Researcher: The binder covers a patch of strands and loops on a cyclic nucleotide-binding domain-containing protein from candidate phyla bacteria. It is a nanobody, numbered sequentially along its chain.

Target sequence: MEIWFHLANVLYVVSYLVTDILWLRALAVLGGLSSLTWTLTTPTPSLTFIGWTLVYNTINVVQIARLWQERRPVRLAPEAQTLYAAAFRTLTPREFQRLLAVGRWQEAPAKEVLIEQGANPGRMLVLASGRAAVKVHGREVATLQLGQFAGEMSFFTGARTTASIEVVEPARFVSWATNDLDRFLGRHPELRAALQLVLGRDLAAKLGSDRERT

Starting nanobody: QVQLQESGGGLVQAGESLRLSCAASGGTSSIRAMGWFRQAPGKEREFVASIFWRTGATYAMDFVKGRFTISRDNSKNTLYLQMNSLKPEDTAVYYCAASEWFTRGEDEDEYDYWGQGTQVTVSS

Structure prediction before any mutation:
């Protein structure tokens, strides 16, 4: 019954050649099972070998399950996927899903004012569809589109808003209450840097848009 | 705190009209949308219509289109539901709701404040 011994060693050798950690562990499990089969067909099976092989295979199975779960695609709703692709690629899809869970999806018809100039809105929002005008003293100075934020400066500084945000095309958007977002980022400090990068890219895009308008 | 009080319910015959009112009081400056829900006996509460408070833009379910009209009077902080051509299946407790969020408001979880409800009964 040495065929099982040779099969185990071949599987272990192949596992050393594989660069994908998931496949490496899968091949090692198959090798361990072949080794157990070999020892159980011998006249005097070593209980020590069986015990340690079971420990190593159990560890590998647990790690395979963990890796499989981490590689499992996060399914975003189509609207969330569009928003992710537009503005949130610095986050993983799972991180983005957690961020969305803290916020609320909203929608508003044309002419609705989402943020008043000179207010403390207590929230930050990002446009998922439609269009909004950024107005200062009633004059449109910029346009918000898919993936662009409003209220982000009030969120970071606590200062009153400098512009009004008025819907031009019926819009859907996600809003975060300032307190909820602060609490979430306190529990998830790894996301703070990623979100700051998202908002930095949004600010850079707005500055580019302003130049095109002038 | 926002408080909502419905009125105008009662017993009417099929084909007649009824106007519900909902007076809002308290911190009403925070309201972004208001709406009407109804709950028939033995059924789950269902959305009827909503209105964006500032603009007056409205949204209503298909089963009430052309029969029910939602409106508001900002000077009185009052939401209205004009119900015309009433049918016996419109019999329910009607609830007024308000939200601090911009929403068309089909889901009751989107509303922060609720009234006590007013009974509307339509006899055949």
């Amino acid at each position: 019954m040495e065929i099982w011994f040779h099969l185990a060693n071949v599987l272990y050798v192949v596992s050393y050649l594989v660069t994908d950690i998931l496949w490496l562990r899968a091949l090692a499990v198959l090798g361990g099972l072949s080794s157990l089969t070999w020892t159980l067909t011998t006249p005097t099976p070593s209980l020590t070998f069986i015990g340690w092989t079971l420990v190593y295979n159990t560890i590998n199975v647990v790690q395979i399950a963990r890796l499989w779960q981490e590689r499992r695609p996060v399914r975003l709703a189509p609207e969330a996927q569009t928003l992710y692709a537009a503005a949130f690629r610095t986050l993983t899809p799972r991180e983005f899903q957690r961020l969305l869970a803290v916020g609320r999806w909203q929608e508003a018809p044309a002419k609705e004012v989402l943020i008043e100039q000179g207010a403390n809105p207590g929230r930050m929002l990002v446009l998922a569809s439609g269009r909004a005008a950024v107005k200062v003293h009633g004059r449109e100075v910029a346009t918000l589109q898919l993936g662009q934020f409003a209220g982000e400066m009030s969120f970071f500084t606590g200062a009153r808003t400098t512009a009004s945000i008025e819907v031009v095309e019926p819009a859907r958007f996600v809003s975060w209450a300032t307190n909820d977002l602060d609490r979430f980022l306190g529990r998830h400090p790894e996301l703070r840097a990623a979100l700051q990068l998202v908002l930095g890219r949004d600010l850079a895009a707005k500055l580019g848009s302003d130049r095109e308008r002038t | 705190q926002v408080q909502l009080q419905e009125s105008g319910g009662g017993l009417v015959q099929a084909g007649e009209s009824l106007r519900l009112s909902c007076a809002a009081s308290g911190g009403t400056s925070s309201i972004r949308a208001m709406g009407w829900f109804r709950q028939a006996p033995g059924k789950e509460r269902e959305f009827v219509a909503s209105i964006f408070w500032r603009t007056g833009a409205t949204y209503a379910m298909d089963f009430v289109k052309g029969r029910f009209t939602i409106s508001r009077d900002n000077s009185k902080n009052t939401l209205y539901l004009q119900m015309n051509s009433l049918k016996p299946e419109d019999t329910a407790v009607y609830y007024c709701a308000a939200s601090e969020w911009f929403t068309r408001g089909e889901d009751e979880d989107e509303y922060d404040y609720w009234g006590q409800g007013t009974q509307v009964t339509v006899s055949s």

Modeller: Both the structures and the changes in binding come from computer predictions, with no laboratory measurement behind them. Each step is compared with the parent sequence, the best design up to that point.

Researcher: What comes of A to D at position 57, W to F at 101 and F to L at 102?

Modeller: The variant ranks lower. In the parent, A57 of CDR2 rests on target P109, while W101 and F102 of CDR3 cover target residues including R104, Q106, L114 and F173. Shrinking both aromatics and putting a charge beside proline may spoil that packing, but the variant cannot be placed reliably.

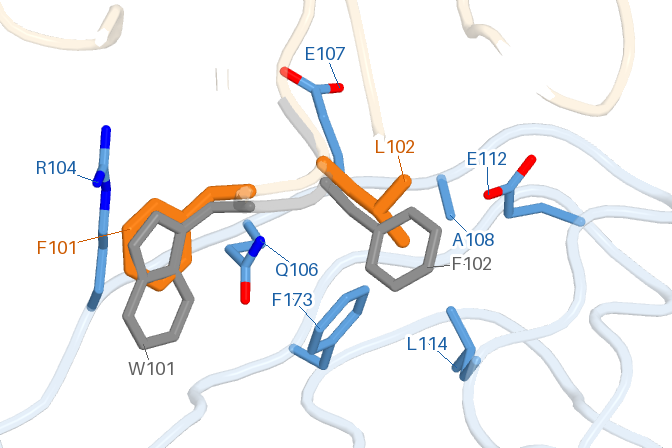
F to L at position 102 and W to F at 101 near target Q106 and F173, with old side chains gray, new ones orange and target residues blue. In every panel, a dashed line is a polar contact in that particular model; only those that persist from model to model count as bonds in the text.

Researcher: And S to Q at position 99?

Modeller: It ranks about level, so the parent sequence stays. Neither side chain at this CDR3 position touches the target consistently. Elsewhere, binder T103 gains contact with target Q106, and binder F52 loses target A108.

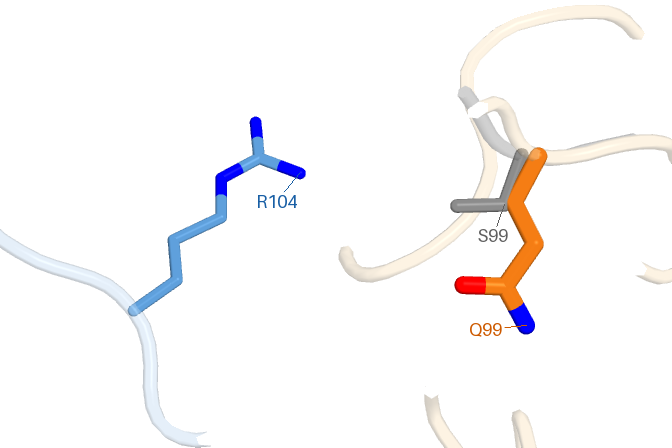
S to Q at position 99, with target R104.

Researcher: What about R to H at position 54?

Modeller: That is expected to be a weaker binder. R54, in CDR2, lies against target V113 and forms a salt bridge with target E116. Histidine is shorter and mostly neutral, so it probably cannot keep that pairing, though its own contacts are uncertain.

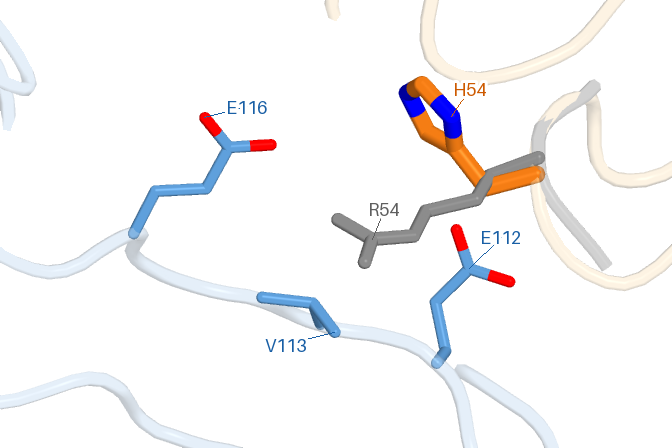
R to H at position 54, beside target V113 and E116.

Researcher: How do A to M at position 57 and F to V at 102 fare?

Modeller: Together they rank lower, with no dependable bound structure. Valine may fall short of target L114 and F173, which the phenyl ring reaches, or methionine may crowd target P109.

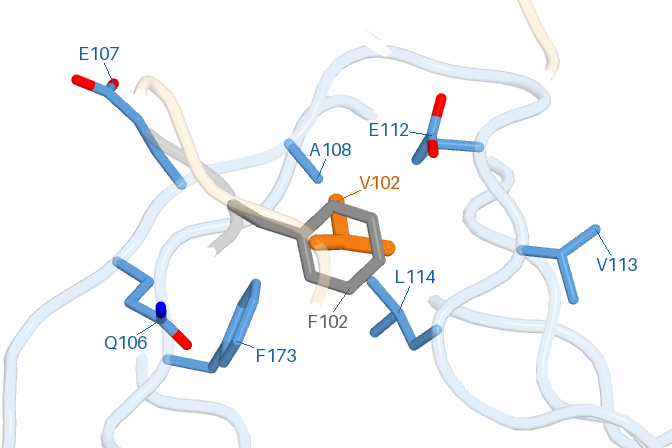
F to V at position 102, near target Q106, L114 and F173.

Researcher: Take F to I at position 52 with T to V at 103.

Modeller: This pair ranks below the parent. F52 in CDR2 spreads across target E107, A108, P109 and E112, whereas T103 in CDR3 only grazes E107. Losing the broad ring seems the likelier cost, but the substitutions come together and their new contacts are unresolved.

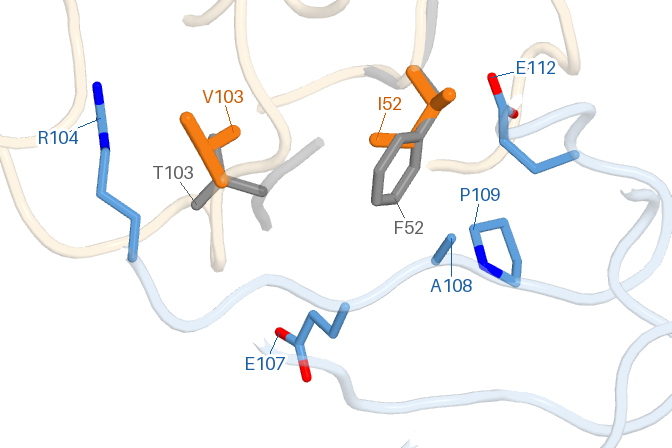
F to I at position 52 and T to V at 103, overlaid on the parent's pose near target E107 and P109.

Researcher: What happens with T to S at position 55, F to L at 102 and D to N at 112?

Modeller: Weaker binding is expected, and the binder's placement becomes unclear. In the parent, T55 of CDR2 sits against target K111 and E112, hydrogen bonding to the latter, and D112 of CDR3 forms a salt bridge with target R104. The step removes a methyl group, the ring at 102 and a charge, any of which could matter.

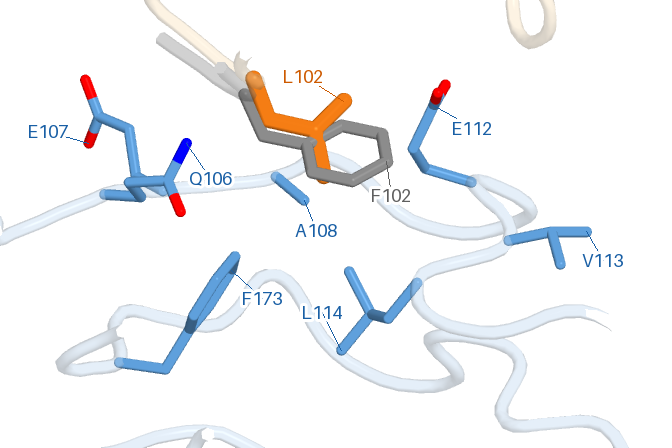
F to L at position 102, among target E112, L114 and F173.

Researcher: And F to Y at position 52?

Modeller: It ranks higher and becomes the parent sequence. Tyrosine keeps the ring against target A108, P109 and E112 and adds a hydrogen bond to the backbone of target E107. That polar anchor plausibly explains the gain, even as binder W101 loses touch with target S175.

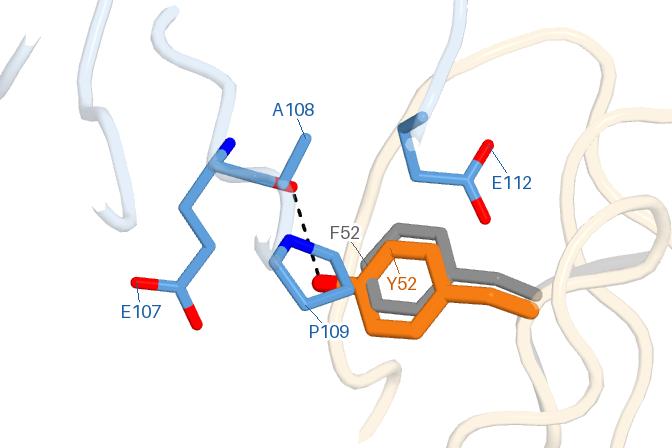
F to Y at position 52, beside target E107, A108, P109 and E112.

Researcher: What does R to W at position 54 do?

Modeller: The result is expected to be a far weaker binder. Tryptophan offers a large surface but no positive charge for target E116, and its bulk may fit poorly beside target V113. No trustworthy arrangement emerges to confirm either idea.

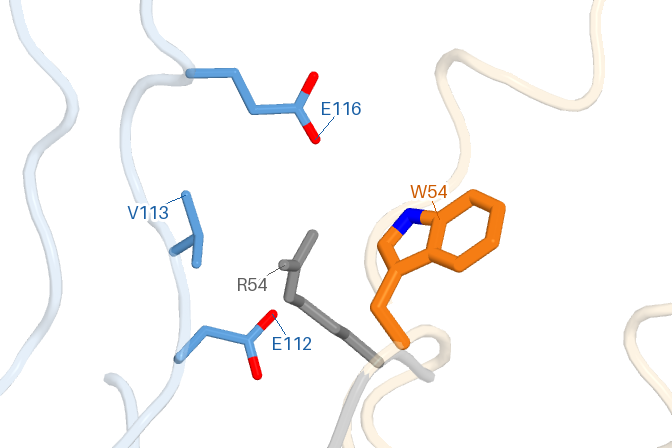
R to W at position 54, near target V113 and E116.

Researcher: How about Y to F at position 52 with D to S at 109?

Modeller: That ranks lower. Phenylalanine still meets target A108 and P109, but loses the hydrogen bond to E107 and the contact with E112. Binder F102 also loses its backbone hydrogen bond to target Q106. In CDR3, D109 only brushes target R104 and serine makes no lasting contact, so the missing tyrosine hydroxyl is the likelier cause.

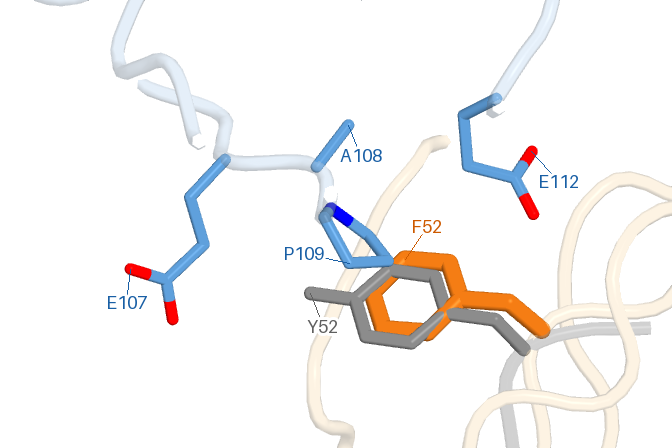
Y to F at position 52, with target E107, P109 and E112.

Researcher: Consider Y to S at position 52, A to R at 57 and F to Y at 102.

Modeller: The combination ranks far lower and has no settled position on the target. Serine removes the ring lying over target A108 and P109, arginine brings bulk and charge beside that proline, and tyrosine adds a polar group near target L114 and F173. Their shares of the loss cannot be separated.

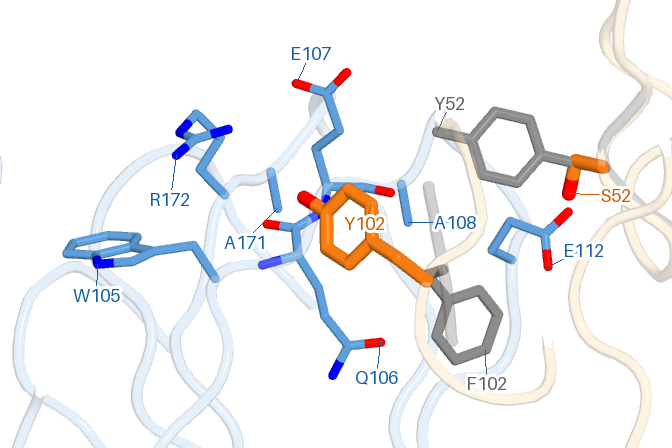
F to Y at position 102 and Y to S at 52, overlaid on the parent's pose near target Q106, E107 and E112.

Researcher: What of T to N at position 55, W to E at 101 and D to Y at 112?

Modeller: Much weaker binding is expected. The parent's W101 lies across target R104, Q106 and R123. Glutamate might seem suited to those arginines, but it lacks a flat face to lay against them. The step also removes the salt bridge partner of target R104 and alters the fit beside target K111, leaving the bound geometry in doubt.

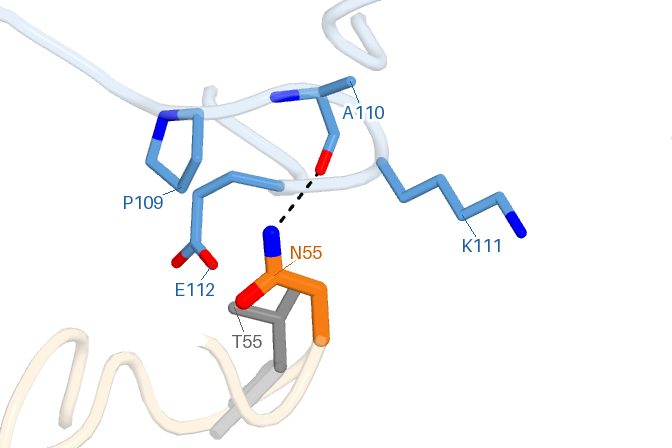
T to N at position 55, beside target K111 and E112.

Researcher: And R to Y at position 54?

Modeller: It ranks far lower, without a clear docking arrangement. Histidine, tryptophan and tyrosine all trail arginine here, which suggests that this target loop favors a long, flexible, positive side chain running past V113 to E116.

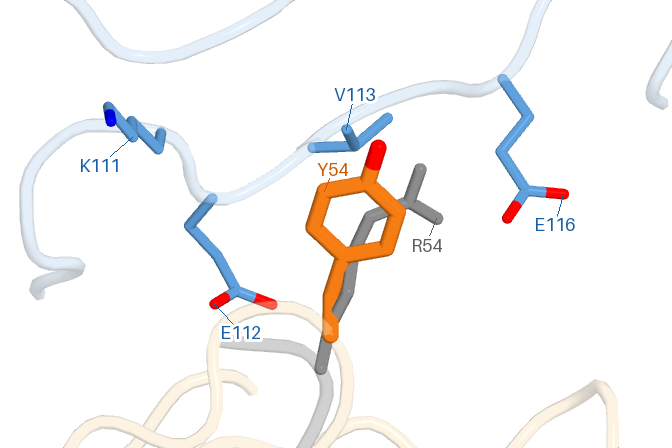
R to Y at position 54, near target V113 and E116.

Researcher: What follows from W to Y at position 101, T to I at 103 and E to D at 110?

Modeller: This is expected to be a stronger binder, and all three CDR3 substitutions carry forward. Y101 stays against target R104 and Q106 but gives up R123. I103, like threonine, hardly meets target E107. Binder D110 makes a backbone hydrogen bond to target R104, which glutamate only skims. That bond may help, though no substitution is isolated.

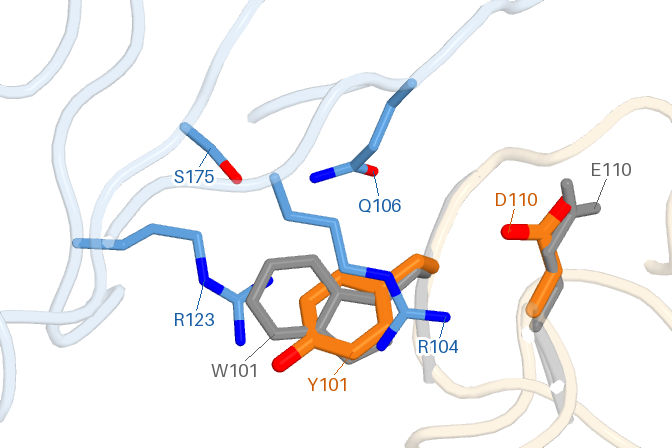
W to Y at position 101 and E to D at 110, with target R104, Q106 and R123.

Researcher: Then A to V at position 33 with I to T at 103?

Modeller: The pair ranks higher, giving a new parent sequence. The restored T103 forms a hydrogen bond with target E107, backbone to backbone, although binder D112 loses its salt bridge to target R104. Position 33 in CDR1 makes no persistent target contact before or after. Valine might help shape the binding loops, but the contacts do not show that.

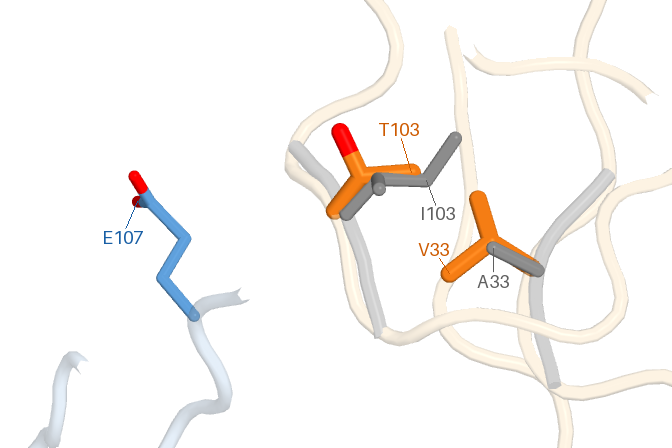
I to T at position 103 and A to V at 33, with target E107.

Researcher: How do T to F at position 55, S to R at 99 and D to S at 112 turn out?

Modeller: They rank far lower, and the complex is too uncertain to read. Phenylalanine cannot replace threonine's side-chain hydrogen bond to target E112, and arginine adds positive charge near target R104. Either could hurt. Binder D112 makes only marginal contact in this parent.

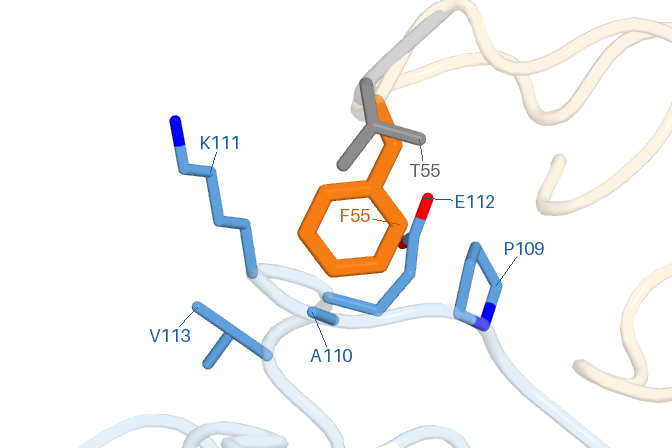
T to F at position 55, overlaid on the parent's pose beside target K111 and E112.

Researcher: What about Y to W at position 101 with F to Y at 102?

Modeller: A far weaker binder is expected. W101 regains target R123, and Y102 keeps phenylalanine's contacts while adding a hydrogen bond to the backbone of target V113. However, binder T103 loses its backbone bond with target E107. Accommodating the larger side chains may shift CDR3, but the contacts alone do not explain so large a drop.

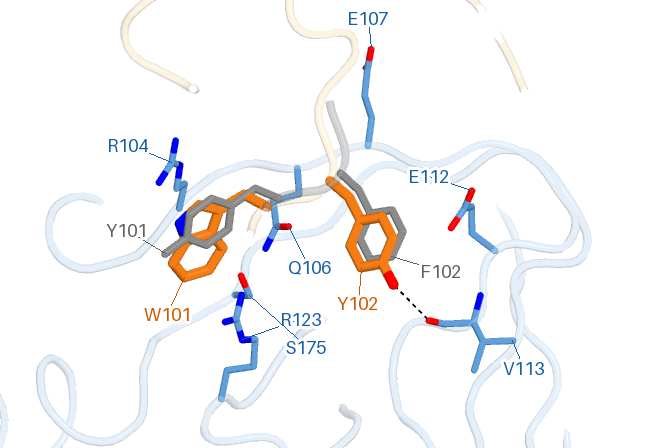
F to Y at position 102 and Y to W at 101, near target E107, V113 and R123.

Researcher: Which design is best overall?

Modeller: The one carrying A to V at position 33, F to Y at 52, W to Y at 101 and E to D at 110. It ranks far higher than the start, and its interface is predicted with moderate confidence.

Its sequence: QVQLQESGGGLVQAGESLRLSCAASGGTSSIRVMGWFRQAPGKEREFVASIYWRTGATYAMDFVKGRFTISRDNSKNTLYLQMNSLKPEDTAVYYCAASEYFTRGEDEDDYDYWGQGTQVTVSS

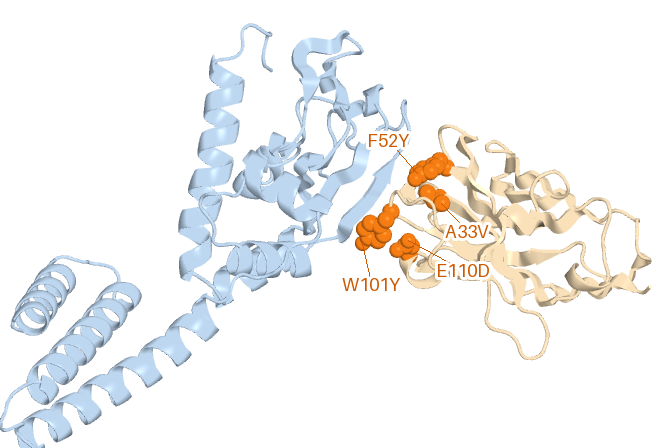
The whole final complex, with the target pale blue, the binder pale orange and side chains that differ from the start as orange spheres.

Researcher: So what does this target want from a binder?

Modeller: In CDR2, the predictions favor tyrosine at 52, covering target P109 and bonding to the E107 backbone, and arginine at 54, pairing with target E116. Single substitutions support both.

The rest is inferred from combined substitutions. The favored binder has threonine at 55 for target E112, a small alanine at 57 against P109, tyrosine at 101 over target R104 and Q106, and phenylalanine at 102 against L114 and F173. Binder T103 and D110 add backbone hydrogen bonds, while V33 has no evident direct role.

The predictions argue against aromatic replacements at 54 and, less directly, against removing the ring at 52, enlarging 57 or altering F102. An extra contact counts for little if the surrounding fit suffers.